# Reading a minibinder's interface with a chemotaxis protein

We begin with a 92-residue minibinder that lays its first helix along a largely hydrophobic face of a chemotaxis protein, with its third helix lending support.

The target, possibly one domain of the full protein: MAPVIITGESGSGKELAAREIHTSSARSDKPFIAVNCGAIPETLMEAEFFGYRKGAFTGAADDRDGFFQAANGGTLMLDEVADLPLPMQVKLLRAIQERRVRKVGATVEEAVDKKDAFARICITV

The starting binder: SEEEEEEEKVEKIYYTMLIMIVLVYMSLDDEEEEMDEETFERFKRELKGHLDDVARLIRKYKAGEITAEEFSREMERKRKDIKKLFIAIINQ

Predicted complex (target, then binder):
Amino acid sequence: MAPVIITGESGSGKELAAREIHTSSARSDKPFIAVNCGAIPETLMEAEFFGYRKGAFTGAADDRDGFFQAANGGTLMLDEVADLPLPMQVKLLRAIQERRVRKVGATVEEAVDKKDAFARICITV
Amino acid sequence: SEEEEEEEKVEKIYYTMLIMIVLVYMSLDDEEEEMDEETFERFKRELKGHLDDVARLIRKYKAGEITAEEFSREMERKRKDIKKLFIAIINQ
Repeated sequence: MAPVIITGESGSGKELAAREIHTSSARSDKPFIAVNCGAIPETLMEAEFFGYRKGAFTGAADDRDGFFQAANGGTLMLDEVADLPLPMQVKLLRAIQERRVRKVGATVEEAVDKKDAFARICITV
Repeated sequence: SEEEEEEEKVEKIYYTMLIMIVLVYMSLDDEEEEMDEETFERFKRELKGHLDDVARLIRKYKAGEITAEEFSREMERKRKDIKKLFIAIINQ
């Protein structure tokens, strides 16, 4: 499933376009997760994107999935990816390139055996 | 500091472009079976050329050969070029 790159001015309906691409695709019955990269507090961002293991930090009472796991088999739209803090952009690049996600506090990356199990990535720039 | 903020902005532009380029490589791989070998190799060469250009731009900035403003302008031109290539790949 080919990734999607959406460009255009603010208010151009980029999220609506990404949703239409998803609903018209072979993954239409799978999750569509839209993330506004500028709206997530920086201190929560890594855990929100990648999930975490129980005990990864104070307050991590249970294992929890992040956006990548929630979008597995479906579509992950990343609105305004340029707004991500630099460390997050580096981690995002690695995850997309390798199609692998490591939860915070984990020592083993979760591998995706099939290309269509890893989320289809839509970005806006 | 203002210098640290500028350098961070430049690095963000650079990594956003790398993310974009990786996504275009993935699209090219997905479309390979739908295109002849000559077309695939041409797109691959063009994409590599863009990656090399982006690498040169960040090196020039870090070497002080271009300003952050020049870097941003050249990267915006590159973004448009890469978008054009992406559209050509998915529409071939």

The first helix runs from target Leu86, past Gln89 and Leu93, to the target's N-terminal loop around Pro3 and Ile5. The third helix meets that loop at Ile5 and Thr7. Every structure and binding effect here is a computational prediction, with no experimental measurement behind it. We compare each mutant with the reference, the best design so far.

## 1. Lys12 to Leu, Ile19 to Val, Arg79 to Gln

Binder Lys12 rests against target Pro85 and Gln89, and Ile19 against target Leu92 and Leu93. Arg79, on the binder's third helix, only grazes target Val125.

This mutant is predicted to bind far worse, and it cannot be placed reliably on the target. Losing a charge at 12 or a methyl group at 19 could matter, but we cannot separate the three mutations.

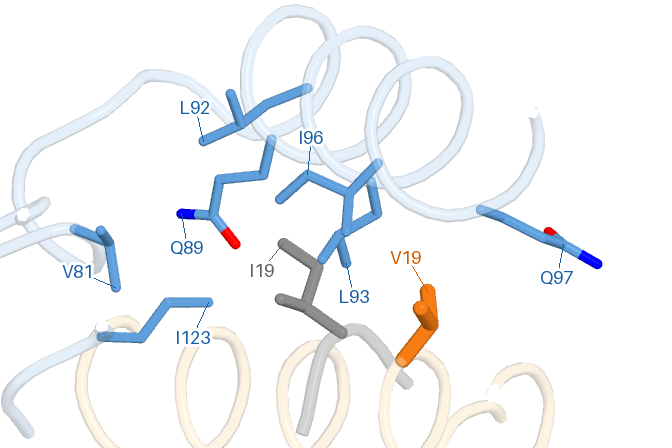
Binder Ile19 to Val near target Leu92 and Leu93, with the old side chain gray, the new one orange and target residues blue. Throughout, dashed lines are the polar contacts of just the one model drawn; only those that persist from model to model count as bonds in the text.

## 2. Glu8 to Arg

Binder Glu8 lies at the edge of the interface, just brushing target Leu86.

The predicted effect is negative. Arginine finds no lasting partner on the target. The contacts explain little here, though reversing the charge may unsettle the binder's own helix.

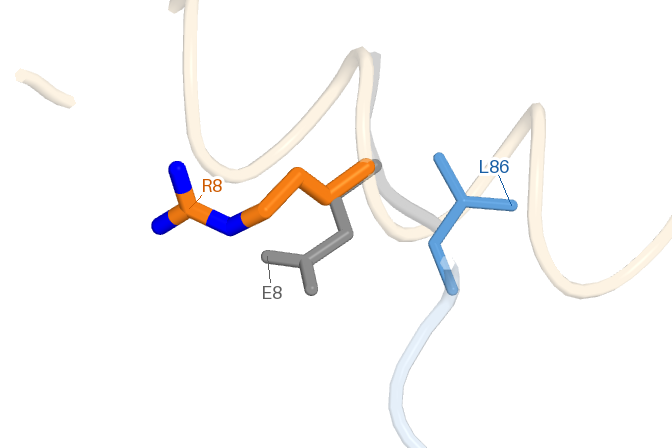
Binder Glu8 to Arg beside target Leu86.

## 3. Leu18 to Ile, Ile19 to Leu, Leu23 to Met

All three mutations keep a hydrophobic side chain. Binder Leu18 touches target Leu93, Ile19 touches Leu92 and Leu93, and Leu23 nestles among target Pro3, Ile5, Ile121 and Ile123.

The mutant comes out far behind in the prediction, with no dependable pose. Shape probably matters here as well as hydrophobicity, although no single position can be blamed.

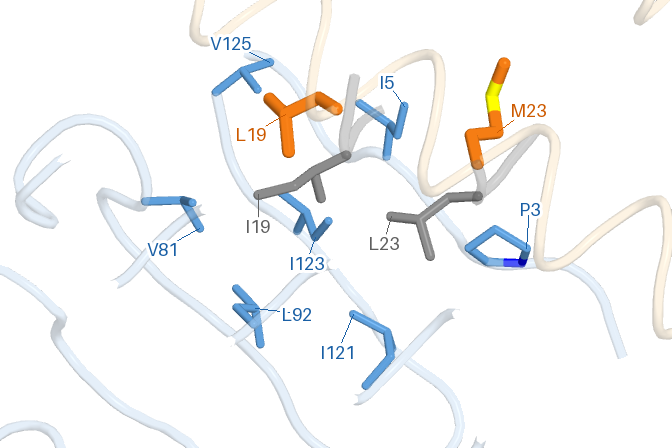
Binder Leu23 to Met and Ile19 to Leu, with target Pro3, Ile5, Leu92, Ile121 and Ile123.

## 4. Met26 to His

Binder Met26, toward the end of the first helix, contacts only target Pro3.

Histidine is far superior by the score, and this mutant becomes the reference. The ring keeps Pro3 and also reaches target Ile96 and Arg99. It plausibly bridges the N-terminal loop and the end of the target helix, where a polar ring suits partly exposed surroundings.

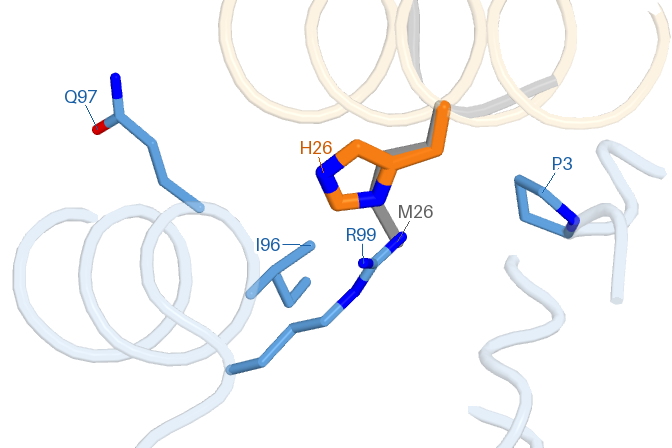
Binder Met26 to His among target Pro3, Ile96, Gln97 and Arg99.

## 5. Lys12 to Ala

In our new reference, binder Lys12 stretches across target Pro85, Leu86 and Gln89.

Alanine makes a much poorer predicted binder, and its placement is uncertain. A methyl group presumably cannot replace lysine's long packing surface or its charged tip.

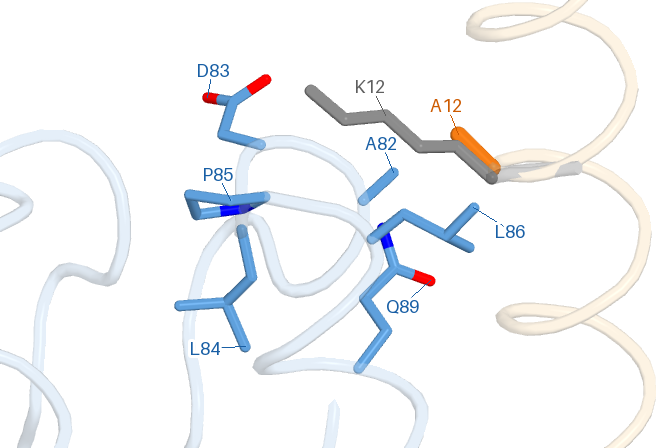
Binder Lys12 to Ala near target Pro85, Leu86 and Gln89.

## 6. Tyr15 to Phe, Asp30 to Trp, Lys83 to Gln

Binder Tyr15 covers target Leu86, Val90 and Leu93. Binder Asp30 hydrogen-bonds to the backbone of target Met1 and Ala2, and binder Lys83 to target Thr7.

The combination is far inferior by the score and yields no trustworthy complex. It removes a hydroxyl and two charges at separate sites, so the cause remains open.

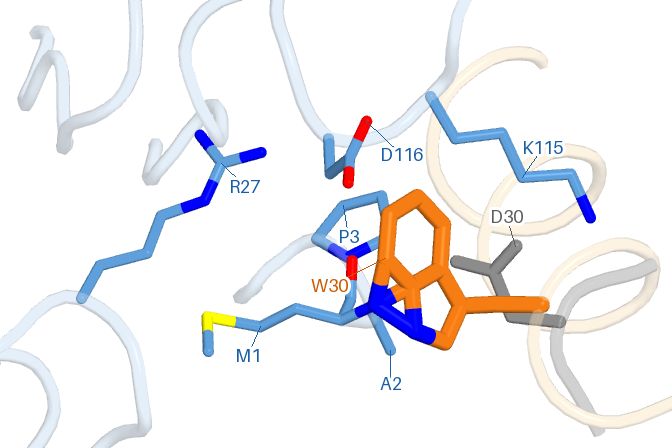
Binder Asp30 to Trp beside target Met1, Ala2 and Pro3.

## 7. Lys12 to Glu

Now we reverse the charge of binder Lys12, the residue lying over target Pro85, Leu86 and Gln89.

Predicted binding is much worse, with no well-defined pose. Target Asp83 and several backbone carbonyls are nearby and might repel a carboxylate. Together with alanine, this suggests a need for lysine's reach, its positive charge, or both.

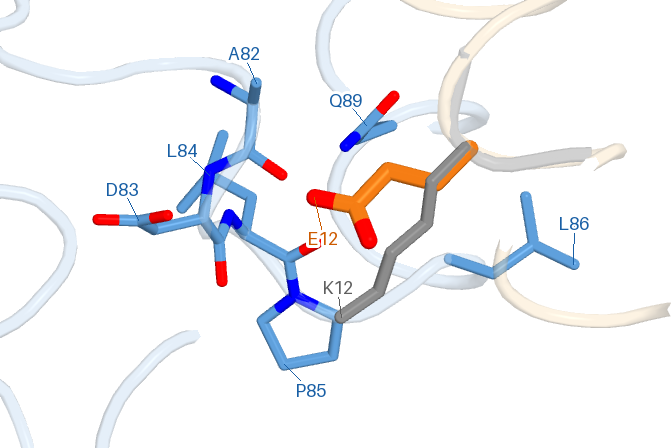
Binder Lys12 to Glu, overlaid on the reference pose, near target Asp83, Pro85, Leu86 and Gln89.

## 8. Phe86 to Met

On the third helix, binder Phe86 leans on target Val4 and Ile5.

The score is essentially unchanged, so the reference stays. Methionine keeps Val4 but lets go of Ile5. Binder Asp30 also stops packing against target Ala2, as does binder Lys83 against target Thr7. Apparently this position can do without an aromatic ring.

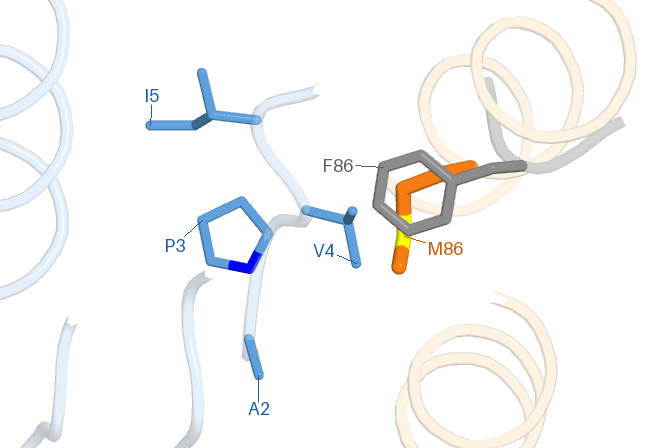
Binder Phe86 to Met beside target Val4 and Ile5.

## 9. Glu11 to Gln, Lys12 to Met, Asp30 to Ala

Binder Glu11 touches target Leu86, Lys12 spans target Pro85, Leu86 and Gln89, and Asp30 holds the backbone of target Met1 and Ala2.

This mutant falls far behind in the prediction and has no convincing pose. Methionine offers lysine's shape without its charge, which hints that the charge matters, but either of the other mutations could be responsible.

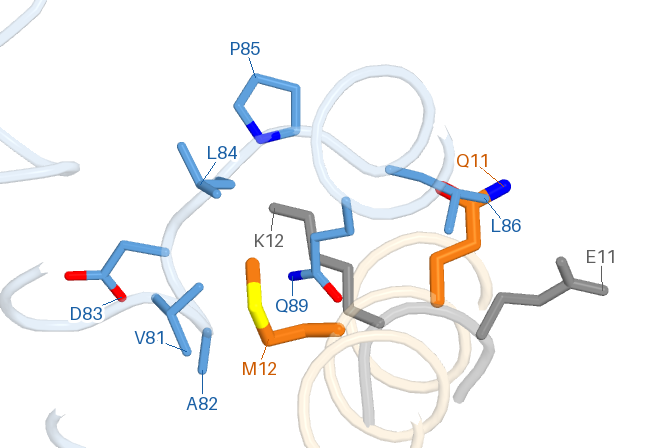
Binder Lys12 to Met and Glu11 to Gln, overlaid on the reference pose, near target Pro85, Leu86 and Gln89.

## 10. Ile19 to Phe

Binder Ile19 sits at the center of the interface, against target Leu92 and Leu93.

The predicted effect is strongly negative, and no reliable arrangement emerges. The ring may be too bulky. Since the mutants containing valine or leucine here also fared badly, a close fit to isoleucine's shape is a reasonable guess.

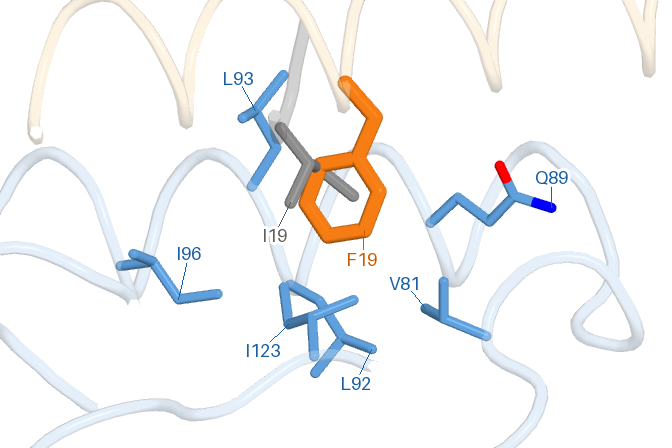
Binder Ile19 to Phe among target Gln89, Leu92, Leu93 and Ile96.

## 11. Tyr15 to Trp

We enlarge the ring of binder Tyr15, which lies on target Leu86, Val90 and Leu93.

Tryptophan gives a far poorer predicted binder whose position cannot be pinned down. The indole may fit this patch badly, or the hydroxyl may matter, since the earlier mutant with phenylalanine lacked it too.

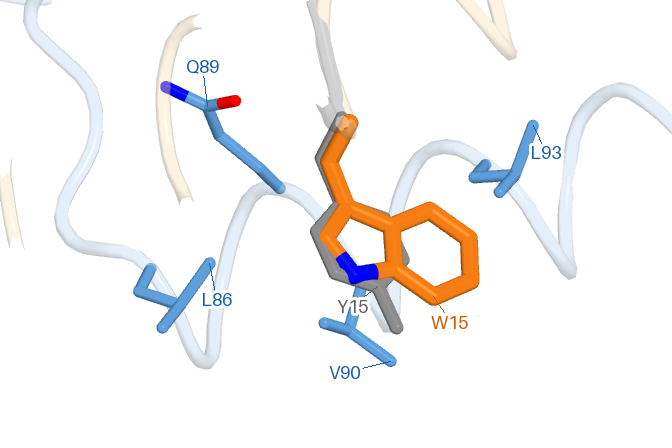
Binder Tyr15 to Trp, overlaid on the reference pose, with target Leu86, Gln89, Val90 and Leu93.

## 12. Phe86 to Trp

Here the larger ring replaces binder Phe86, next to target Val4 and Ile5.

The prediction is about level, and we keep the reference. Tryptophan retains both neighbors, while binder Arg79 settles against target Val125. As methionine was also neutral, this site seems tolerant of different hydrophobic shapes.

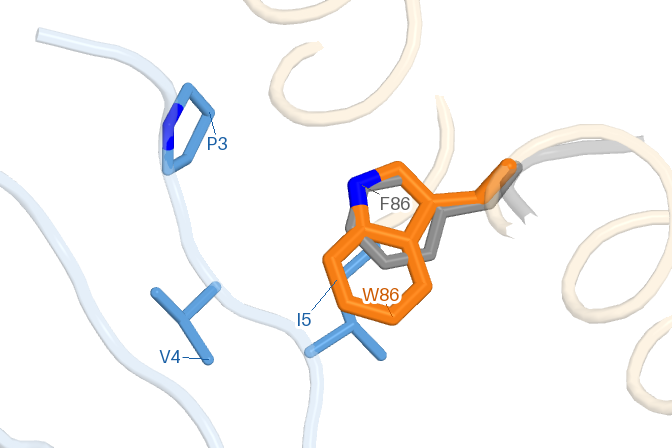
Binder Phe86 to Trp with target Pro3, Val4 and Ile5.

## 13. Leu18 to Val

Binder Leu18 flanks the central patch, touching target Leu93.

The mutant is inferior by the score, even though valine still reaches Leu93. The shorter, beta-branched side chain may cover it less fully, and it is generally less comfortable in a helix.

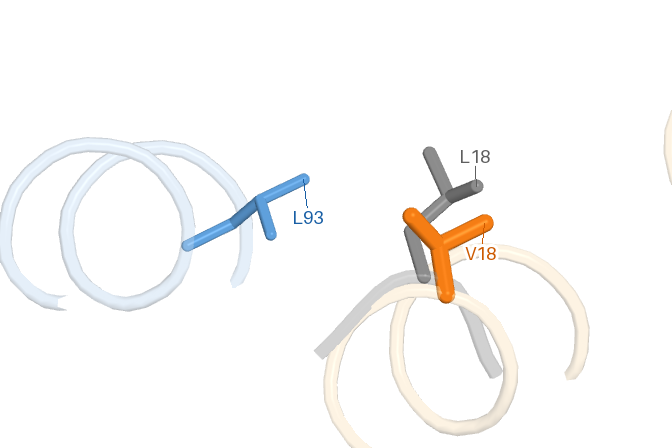
Binder Leu18 to Val against target Leu93.

## 14. Leu18 to Thr, Ile19 to Asn, Asp30 to Tyr

Binder Leu18 and Ile19 share target Leu93, with Ile19 also on Leu92, while binder Asp30 bonds to the target's N-terminal backbone.

This mutant is predicted to bind much worse and lacks a credible pose. Burying polar groups against leucines is probably costly, though the tyrosine may contribute as well.

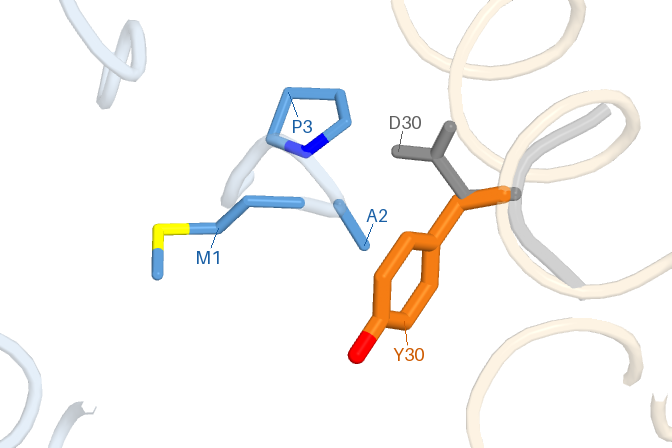
Binder Asp30 to Tyr, overlaid on the reference pose, near target Met1, Ala2 and Pro3.

## 15. Val22 to Asn

Binder Val22 lies between target Leu93 and the polar Gln97.

Asparagine comes out ahead in the prediction, so it joins His26 in the reference. It keeps Leu93 and gives up Gln97. Further along, binder His26 gains a hydrogen bond to the backbone of target Ile96, and binder Asp29 forms a salt bridge with target Arg99. The benefit may therefore be indirect, with the helix settling so that its neighbors find polar partners.

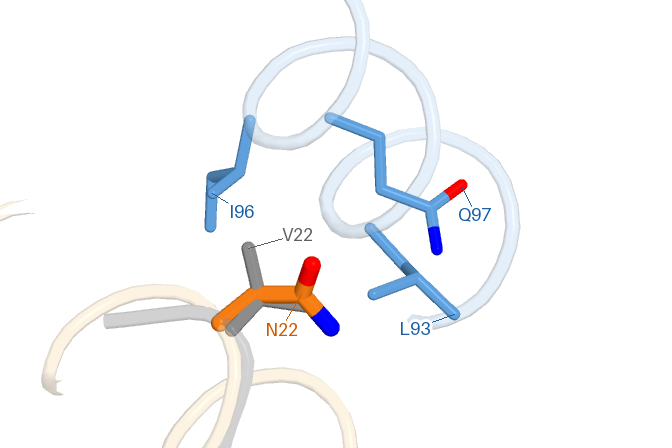
Binder Val22 to Asn near target Leu93, Ile96 and Gln97.

## 16. His26 to Gln, Lys83 to Ile, Phe86 to His

Binder His26 packs against and hydrogen-bonds to both target Arg99 and Ile96, the latter through its backbone. Binder Lys83 hydrogen-bonds to target Thr7, and binder Phe86 rests on target Val4 and Ile5.

The predicted effect is positive, and all three mutations are carried forward. Binder Gln26 keeps Ile96 and its backbone bond but releases Arg99. Binder Ile83 touches Thr7 without a hydrogen bond. Binder His86 contacts target Pro3, Val4 and Ile5 and hydrogen-bonds to the backbone of the last two.

Elsewhere, binder Glu8, Met20 and Ser27 gain packing with target Leu86, Val125 and Val4, respectively. Binder Lys12 leaves target Pro85, and binder Asp29 loses its salt bridge. Satisfying the loop's exposed backbone is an appealing explanation, but none of these mutations was tested alone.

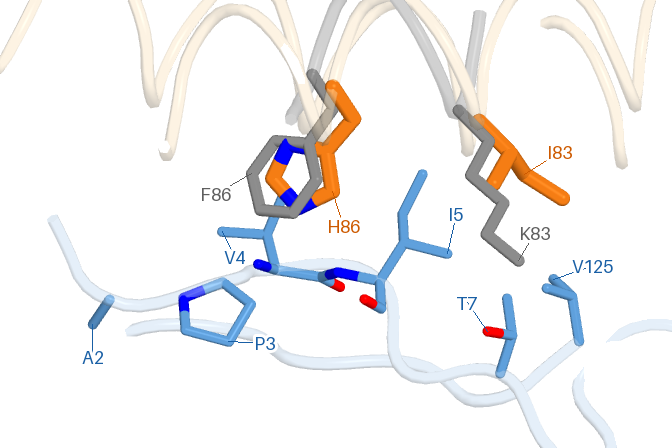
Binder Phe86 to His and Lys83 to Ile, with target Pro3, Val4, Ile5 and Thr7.

## What this target wants

That last mutant is our best design overall: SEEEEEEEKVEKIYYTMLIMINLVYQSLDDEEEEMDEETFERFKRELKGHLDDVARLIRKYKAGEITAEEFSREMERKRKDIIKLHIAIINQ

It differs from the start by Val22 to Asn, Met26 to Gln, Lys83 to Ile and Phe86 to His. It is predicted to bind far better, with a confidently modelled interface.

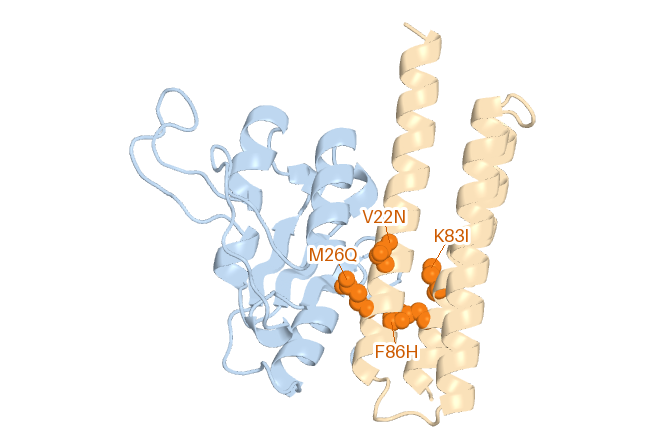
The final complex, with the target pale blue, the binder pale orange and side chains that differ from the start as orange spheres.

The predictions favor a closely fitted hydrophobic center. Binder Tyr15, Leu18 and Ile19 surround target Leu93, while binder Leu23 meets target Val4, Ile96, Ile121 and Ile123. On one side, they favor a long, positive Lys12, which in the final model hydrogen-bonds to the backbone of target Leu84. Binder Thr16, never varied, bonds to target Gln89.

On the other side, they favor polar residues: asparagine at binder position 22, and histidine or glutamine at 26, able to reach the backbone of target Ile96. Binder Asp30 ends up paired with target Arg99, though it was never changed alone. Binder position 86 accepts several side chains, and the best design uses histidine there to bond to the target's N-terminal loop, with Ile83 against target Thr7.

The predictions argue against larger rings at binder positions 15 and 19, shortening Leu18, shrinking Lys12 or reversing its charge, and arginine at 8. For this target, they favor preserving the center and seeking polar partners around its rim.